Side-chain choices in a minibinder for a UBC core domain

The site considered here, on a eukaryotic UBC core domain-containing protein, mixes oily and charged surface. A helix exposes hydrophobic side chains among glutamates, and the neighboring loops add more nonpolar groups alongside aspartates. A binder has to cover the oily parts without leaving polar groups cut off from both water and a partner.

The target sequence is: MSKVPRSFRLLEELEKGEKGMGPESCSYGLADGDDITMTRWNGTILGPPHSNHENRIYSLSIECGPNYPDAPPVLFFISKINLPCVSPKTGQVMPSEFHLLRDWKRSCTMEKILLELRKEMASPSNKRLPQPKEGSTFK

The starting design, a helical minibinder of 66 residues, is: SDFDLFFPYVQRIDRYAAEDPEKFLVFLKALKASVEENHGGTRKGRLAAAFLQILIDEAKEYIRRQ

In silico complex, binder last:
């Protein structure tokens, strides 16, 4: 596992996200295209089929702090969602409730986090949870 | 983003970090000098040079800790 410094890892992730080499169901990129600290990112997840999330596009904010990737990013859903690992008050993906953030490894990426969140939406226990009105957002 | 000019070099980042971090640092310094010489009069060029300085500083720290 490479221990490349923070900005090198973020540049690799940025290239992958911008060239569309990731999965079609999720995307991510810099919130501001000229942010040389590469701290603030936007993410999207397409709600999985055969679930109450189906056909919804979920927007997230992702913050990669100064210790990323040794420390996990902080993620907030902007689009409202009823999902056990997401705070109903703030939209934060709660580290204690989401295994990739609870057991963080520096090999983990923003792409992997978004894909695993989508997998949570599709799980048998979660796919039929009642969902808030489409288009509503956390305050 | 304004960082797309760096994408051709992303694979070199992984390779140099694994094989020869000192050569990688030399490459970054040369690239920064070239950007300053050829594009230092533009906003995008100054942004690129500033980002390259961050990469250089991180590479130096990485080498020091080896």
């Amino acid at each position: 596992m490479s221990k490349v410094p923070r900005s090198f890892r973020l540049l690799e992730e940025l290239e992958k996200g911008e060239k569309g080499m990731g999965p079609e169901s999720c995307s991510y990129g810099l919130a501001d295209g000229d942010d040389i600290t590469m701290t603030r990112w936007n993410g999207t997840i397409l709600g999985p089929p055969h679930s109450n999330h189906e056909n919804r596009i979920y927007s997230l904010s992702i913050e990669c702090g100064p210790n990323y990737p040794d420390a996990p990013p902080v993620l907030f859903f902007i689009s409202k969602i009823n999902l056990p690992c997401v705070s109903p008050k703030t939209g934060q993906v709660m580290p204690s409730e989401f295994h990739l953030l609870r057991d963080w490894k520096r090999s983990c990426t923003m792409e992997k986090i978004l894909l695993e969140l989508r997998k949570e939406m599709a799980s048998p226990s979660n796919k039929r949870l009642p969902q808030p009105k489409e288009g509503s957002t956390f305050k | 983003s304004d960082f797309d000019l760096f994408f051709p070099y992303v694979q070199r980042i992984d390779r140099y970090a694994a094989e020869d971090p000192e050569k990688f640092l030399v490459f970054l310094k040369a690239l920064k000098a070239s950007v300053e010489e050829n594009h230092g009069g533009t906003r995008k060029g100054r942004l690129a040079a500033a980002f390259l300085q961050i990469l250089i500083d991180e590479a130096k720290e990485y080498i020091r800790r080896q």

All the structures and shifts in binding described here come from computation, not from measurement. Each candidate is made from the best design so far, called the baseline, and compared with it.

The first candidate changes Asp2 to His at the start of the binder's first helix, and computed binding stays about level. Asp2 makes a backbone hydrogen bond to target Gly33 but sits near the like charge of target Asp34. Histidine instead rests against target Asp34 and Ile36, while binder Ser1 loses its hydrogen bonds to target Glu18. Relief of repulsion may be offset by the lost bonds.

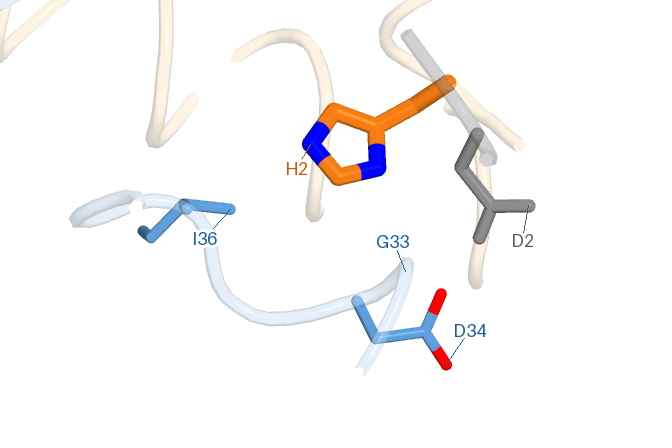
Asp2 to His beside target Gly33, Asp34 and Ile36, with the old side chain in gray, the new one in orange and target residues in blue. Here and below, any dashes link polar atoms that lie close in one sampled model; the text follows the consensus of the predictions, so the two can differ.

Changing Phe51 to Tyr and Tyr62 to Thr, both in the third helix, sends computed binding sharply down. In the baseline, Phe51 lies against target Ser7, Leu11, Ile36 and Met38, and Tyr62 against target Lys3 and Pro5. The candidate cannot be placed reliably on the target. A hydroxyl in an oily pocket or a shortened side chain at position 62 could each be responsible.

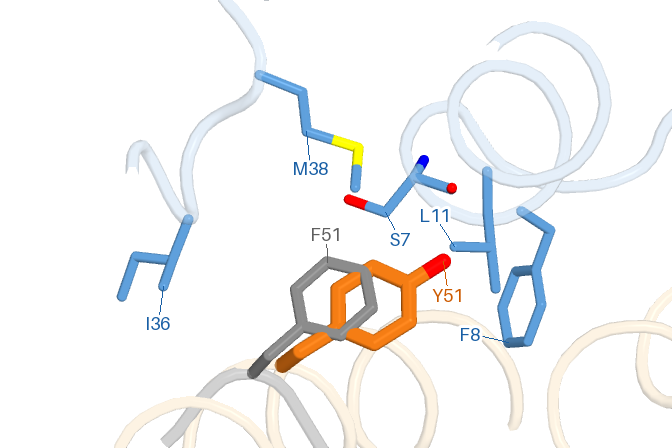
Phe51 to Tyr, laid onto the earlier design's pose, with target Ser7, Leu11, Ile36 and Met38.

With Phe7 to Arg and Ile13 to Ala in the first helix, the design is predicted to bind about as before. Arginine exchanges the ring's contacts with target Leu11, Leu14, Glu15 and Glu18 for a salt bridge to Glu18, and alanine still reaches target Phe8. The charge pair may compensate for lost packing, but neither change is kept.

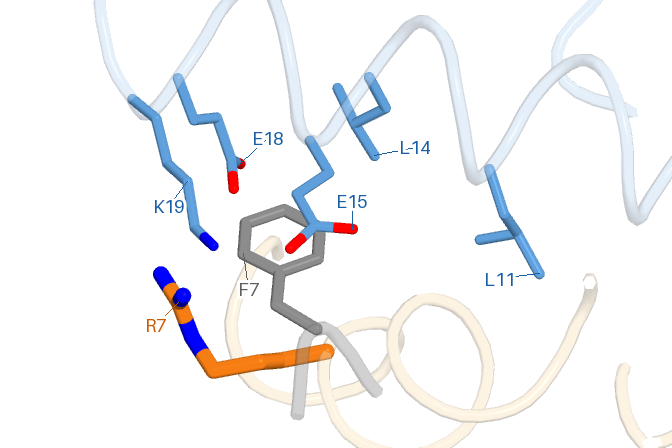
Phe7 to Arg near target Leu11, Leu14, Glu15 and Glu18.

Glu58 to Ala, in the third helix, is computed to be strongly unfavorable. The glutamate sits against target Pro5 and hydrogen bonds to both the backbone and side chain of target Ser7. Alanine's methyl group can form no such bonds, and no dependable arrangement of the complex emerges. This suggests that Glu58 helps fix the binder's position.

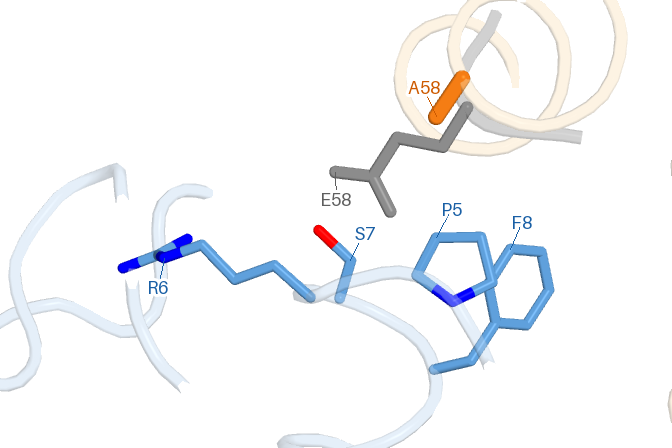
Glu58 to Ala, laid onto the earlier design's pose, with target Pro5, Arg6, Ser7 and Phe8.

The candidate with Asp2 to Pro is predicted to bind more tightly. Proline only grazes target Gly33, Asp34 and Ile36. The hydrogen bonds from binder positions 1 and 2 disappear, while binder Phe3 gains contact with target Leu11. Histidine also removes the negative charge without a net benefit, so proline probably adds something else, perhaps a rigid backbone that suits the start of a helix. This candidate becomes the baseline.

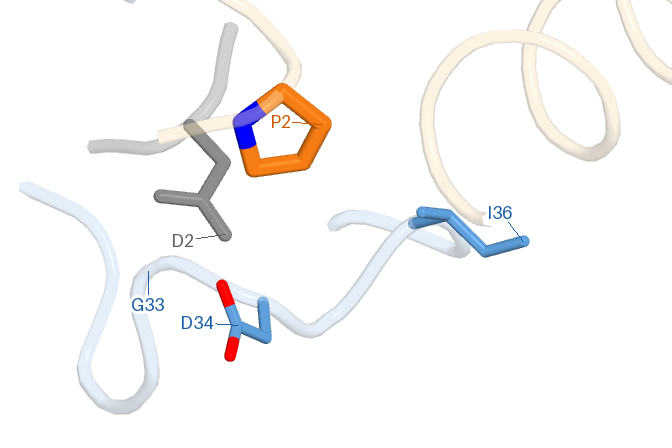
Asp2 to Pro beside target Gly33, Asp34 and Ile36.

Phe7 to Asn leaves computed binding essentially where it is. The ring's packing along the target helix gives way to slight contact with target Glu15 and Glu18. Binder Phe3 also loses target Ile36, and binder Val10 loses target Glu12. A residue can apparently look well packed yet contribute little that is irreplaceable. The baseline keeps Phe7.

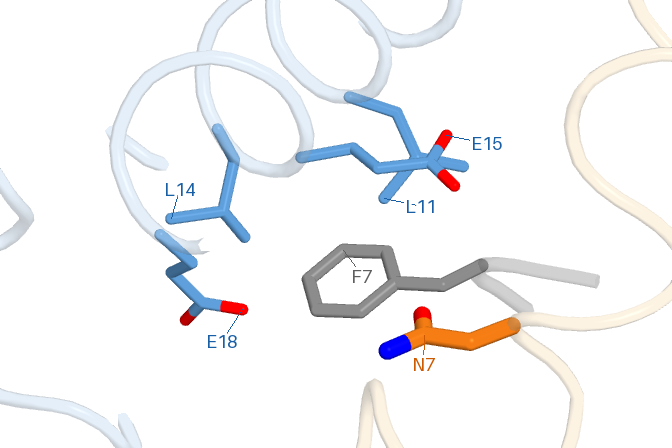
Phe7 to Asn near target Leu11, Leu14, Glu15 and Glu18.

Ile54 to Tyr, in the third helix, gives a design predicted to bind much more weakly. Isoleucine rests on target Ile36, and tyrosine keeps that contact while also reaching target Thr37. The contacts alone do not explain the drop. One possibility is that a long ring with a polar tip fits poorly against this loop.

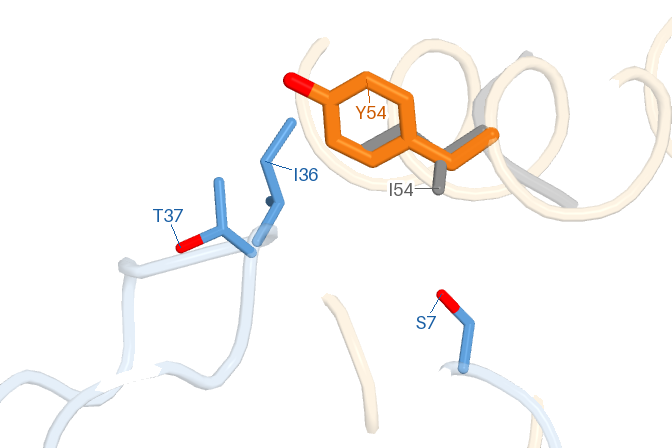
Ile54 to Tyr with target Ser7, Ile36 and Thr37.

When Phe7 to Tyr is combined with Phe51 to Asp, computed binding falls steeply. Both original rings touch target Leu11, but the new complex is too uncertain for its contacts to be read. Aspartate is the likelier cause, since burying a charge among target Leu11, Ile36 and Met38 should be costly and position 7 tolerates other residues. The pairing cannot establish that.

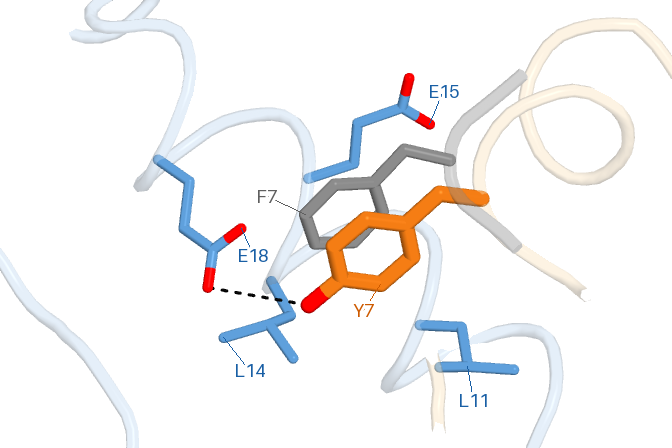
Phe7 to Tyr near target Leu11, Leu14, Glu15 and Glu18.

Asp14 to Met, in the first helix, is computed to be roughly neutral. It removes a negative charge near target Glu12 and lays a nonpolar chain against target Val4 and Phe8. Meanwhile, binder Phe3 and Phe7 both lose contact with target Leu11, which may cancel the local gain. Asp14 stays.

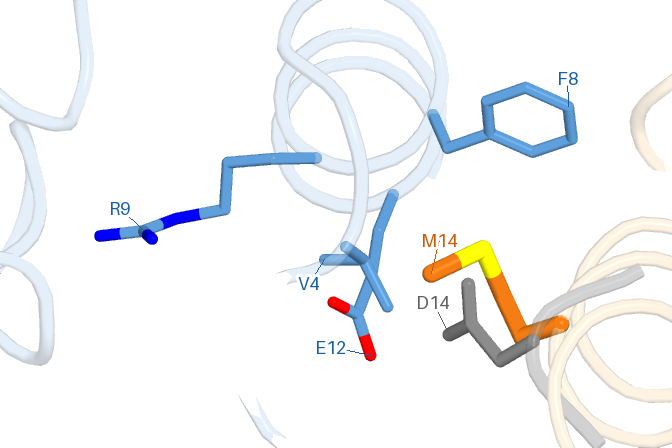
Asp14 to Met with target Val4, Phe8, Arg9 and Glu12.

Changing Phe3 to Asn, early in the first helix, lowers computed binding by a large margin. The ring occupies a hydrophobic pocket formed by target Leu11, Leu14, Leu30, Ile36 and Met38. Asparagine only brushes Leu14, and binder Phe7 and Val10 also lose contacts with the target helix. A small polar amide seems unable to fill the pocket or keep its neighbors seated.

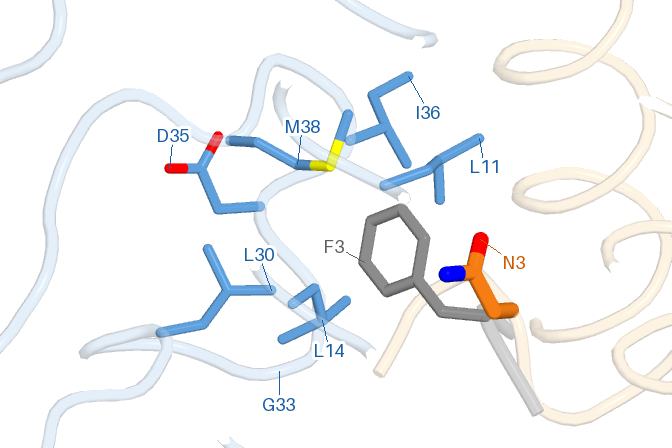
Phe3 to Asn among target Leu11, Leu14, Leu30, Ile36 and Met38.

A candidate carrying Pro2 to His and Glu58 to His is predicted to bind far more weakly. It gives up proline's light contact with the target loop and the glutamate that bonds to target Ser7, and its own placement is unresolved. The earlier single changes point mainly to position 58, where histidine may fail to reproduce the carboxylate's geometry, though losing proline could contribute.

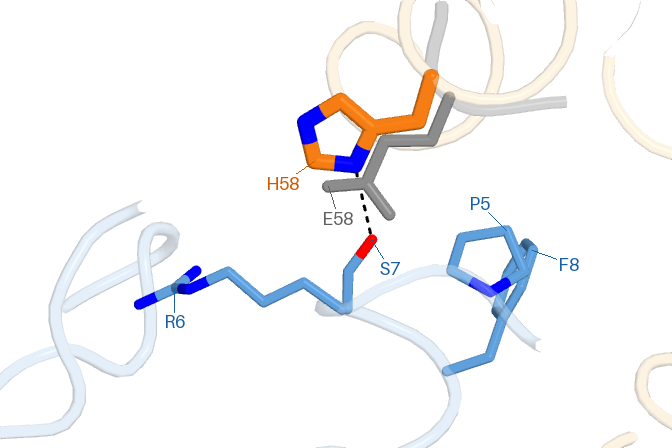
Glu58 to His with target Pro5, Arg6, Ser7 and Phe8.

With Ala17 to Leu, farther along the first helix, computed binding goes up. Alanine scarcely reaches target Val4, whereas leucine packs against it, and the other contacts are undisturbed. The longer side chain probably buries nonpolar surface that alanine leaves exposed. Leu17 joins Pro2 in the baseline.

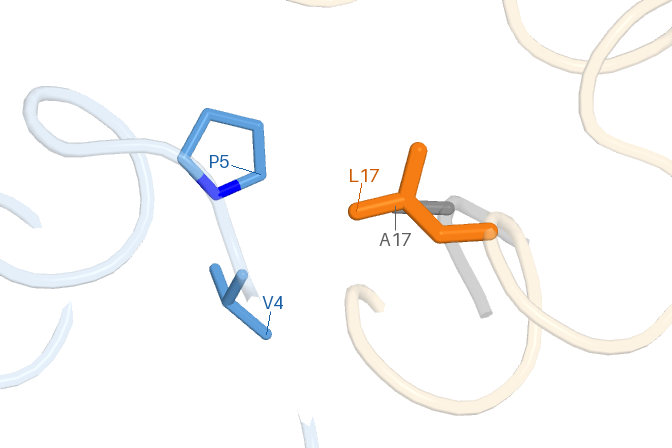
Ala17 to Leu beside target Val4 and Pro5.

Pairing Asp14 to Met with Ala59 to Leu makes little difference to predicted binding. Methionine contacts target Val4, Phe8 and Glu12, and leucine, in the third helix, turns a marginal contact with Phe8 into a fuller one. Binder Tyr62 gains target Lys3, but binder Phe3 loses target Leu11. Extra hydrophobic contact evidently need not pay, and neither change is carried forward.

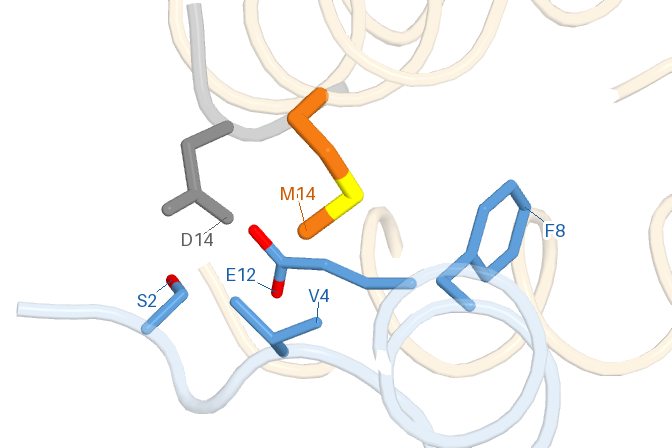
Asp14 to Met with target Ser2, Val4, Phe8 and Glu12.

Tyr62 to Arg, near the end of the third helix, is computed to be highly unfavorable. Tyrosine lies on target Pro5, a common kind of pairing between aromatic and proline rings. No trustworthy structure is obtained with arginine. Its charged group may be a poor cover for the proline and may be repelled by nearby target Lys3.

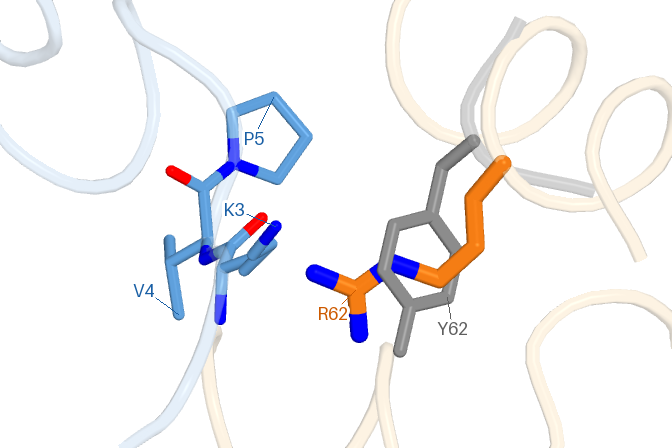
Tyr62 to Arg, laid onto the earlier design's pose, with target Lys3, Val4 and Pro5.

Phe6 to Val in the first helix and Phe24 to Leu in the second together give a design predicted to bind more tightly. Valine retains only a trace of the ring's contact with target Leu11, while leucine still meets target Phe8. Binder Leu17 gains target Pro5 and binder Asp14 settles against target Glu12, although binder Phe3 loses target Leu11 and Ile36. Smaller side chains may let the binder seat differently, but their effects cannot be separated. Both enter the baseline.

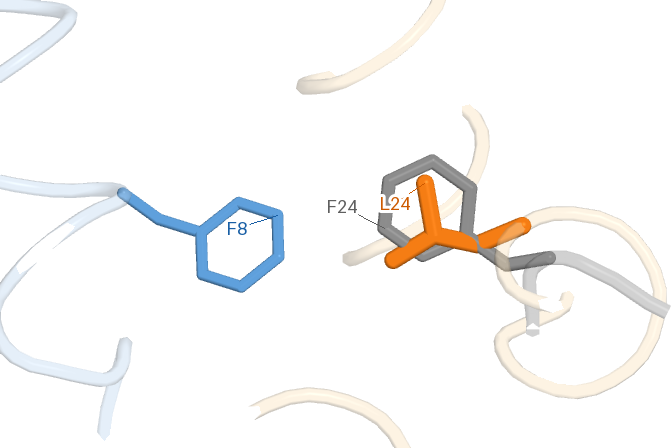
Phe24 to Leu beside target Phe8.

After Phe51 to Val, computed binding holds about steady. The ring spans target Leu11, Ile36 and Met38, whereas valine reaches only Ile36. Binder Phe3 regains Leu11 and Ile36, and binder Val6 closes on Leu11, so neighbors may make up for the missing ring. The baseline is unchanged.

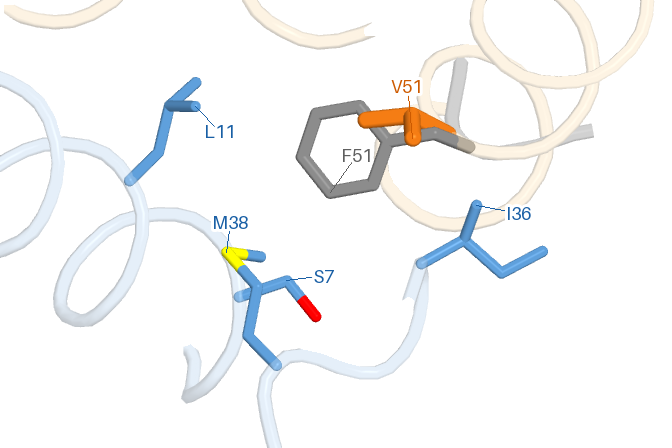
Phe51 to Val with target Ser7, Leu11, Ile36 and Met38.

Phe51 to Ser is also computed to be about neutral and is not kept. Serine touches only target Ile36, and binder Phe3 and Val6 pick up the same contacts as with valine. In this baseline, then, position 51 needs neither a ring nor a strictly nonpolar group. Any harm from tyrosine or aspartate in the earlier pairs may reflect added bulk or charge.

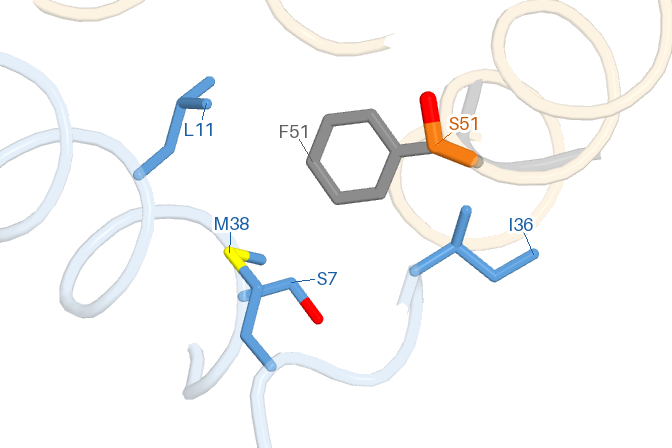
Phe51 to Ser with target Ser7, Leu11, Ile36 and Met38.

A candidate with Ala50 to Lys and Tyr62 to Met, both in the third helix, is predicted to bind about as tightly as the baseline. Lysine lies against target Ile36, which alanine hardly reaches. Methionine loses tyrosine's hydrogen bond to target Ser2 and its contact with target Lys3, but still covers Ser2 and Pro5. A sizable uncharged side chain may therefore be enough here. Neither change is adopted.

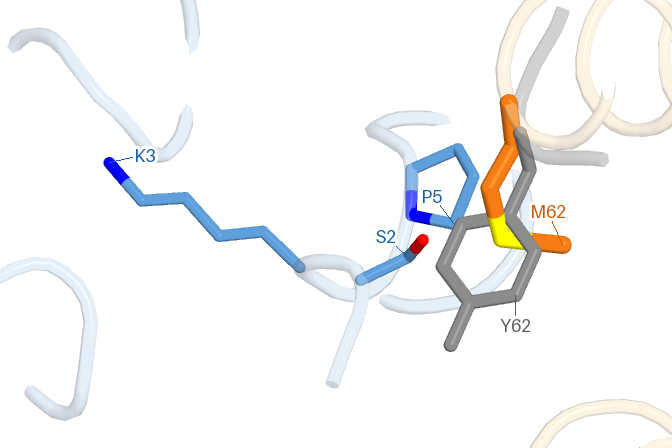
Tyr62 to Met beside target Ser2, Lys3 and Pro5.

Arg43 to Pro, early in the third helix, has no appreciable effect on computed binding. Arginine's salt bridge to target Asp34 is lost, and proline makes no consistent contact with the target. The bridge may be worth little, as is common when water competes for both charges. Arg43 remains.

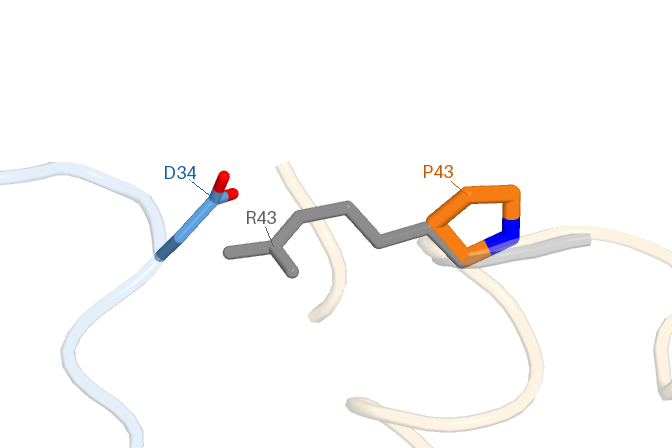
Arg43 to Pro near target Asp34.

The best design of the series carries Asp2 to Pro, Phe6 to Val, Ala17 to Leu and Phe24 to Leu, and is predicted to bind far more tightly than the start, through a confidently modelled interface.

Its sequence is: SPFDLVFPYVQRIDRYLAEDPEKLLVFLKALKASVEENHGGTRKGRLAAAFLQILIDEAKEYIRRQ

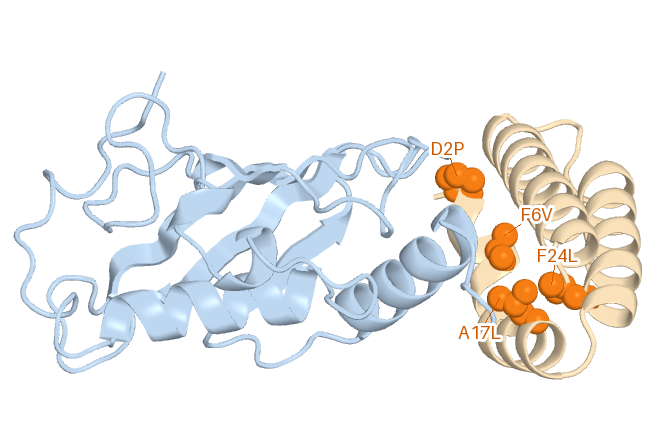
The whole final complex, with the target in pale blue, the binder in pale orange and side chains that differ from the start as orange spheres.

For this target, the predictions favor a binder with both hydrophobic and polar anchors. Binder Phe3 fills the pocket around target Leu14, Leu30 and Met38, and binder Glu58 hydrogen bonds to target Ser7. They also favor a compact aliphatic residue at binder position 54 against target Ile36, and tyrosine or perhaps methionine at 62 over target Pro5. Around these, the preferred binder residues are proline at 2, leucine at 17 against target Val4, and Val6 together with Leu24.

Binder positions 7, 14 and 43 appear tolerant, and 51 accepts small uncharged residues. The predictions argue against a small polar residue at 3, loss of the glutamate at 58, tyrosine at 54 and arginine at 62. With less certainty, because they appear only in pairs, tyrosine or aspartate at 51 and threonine at 62 are also best avoided.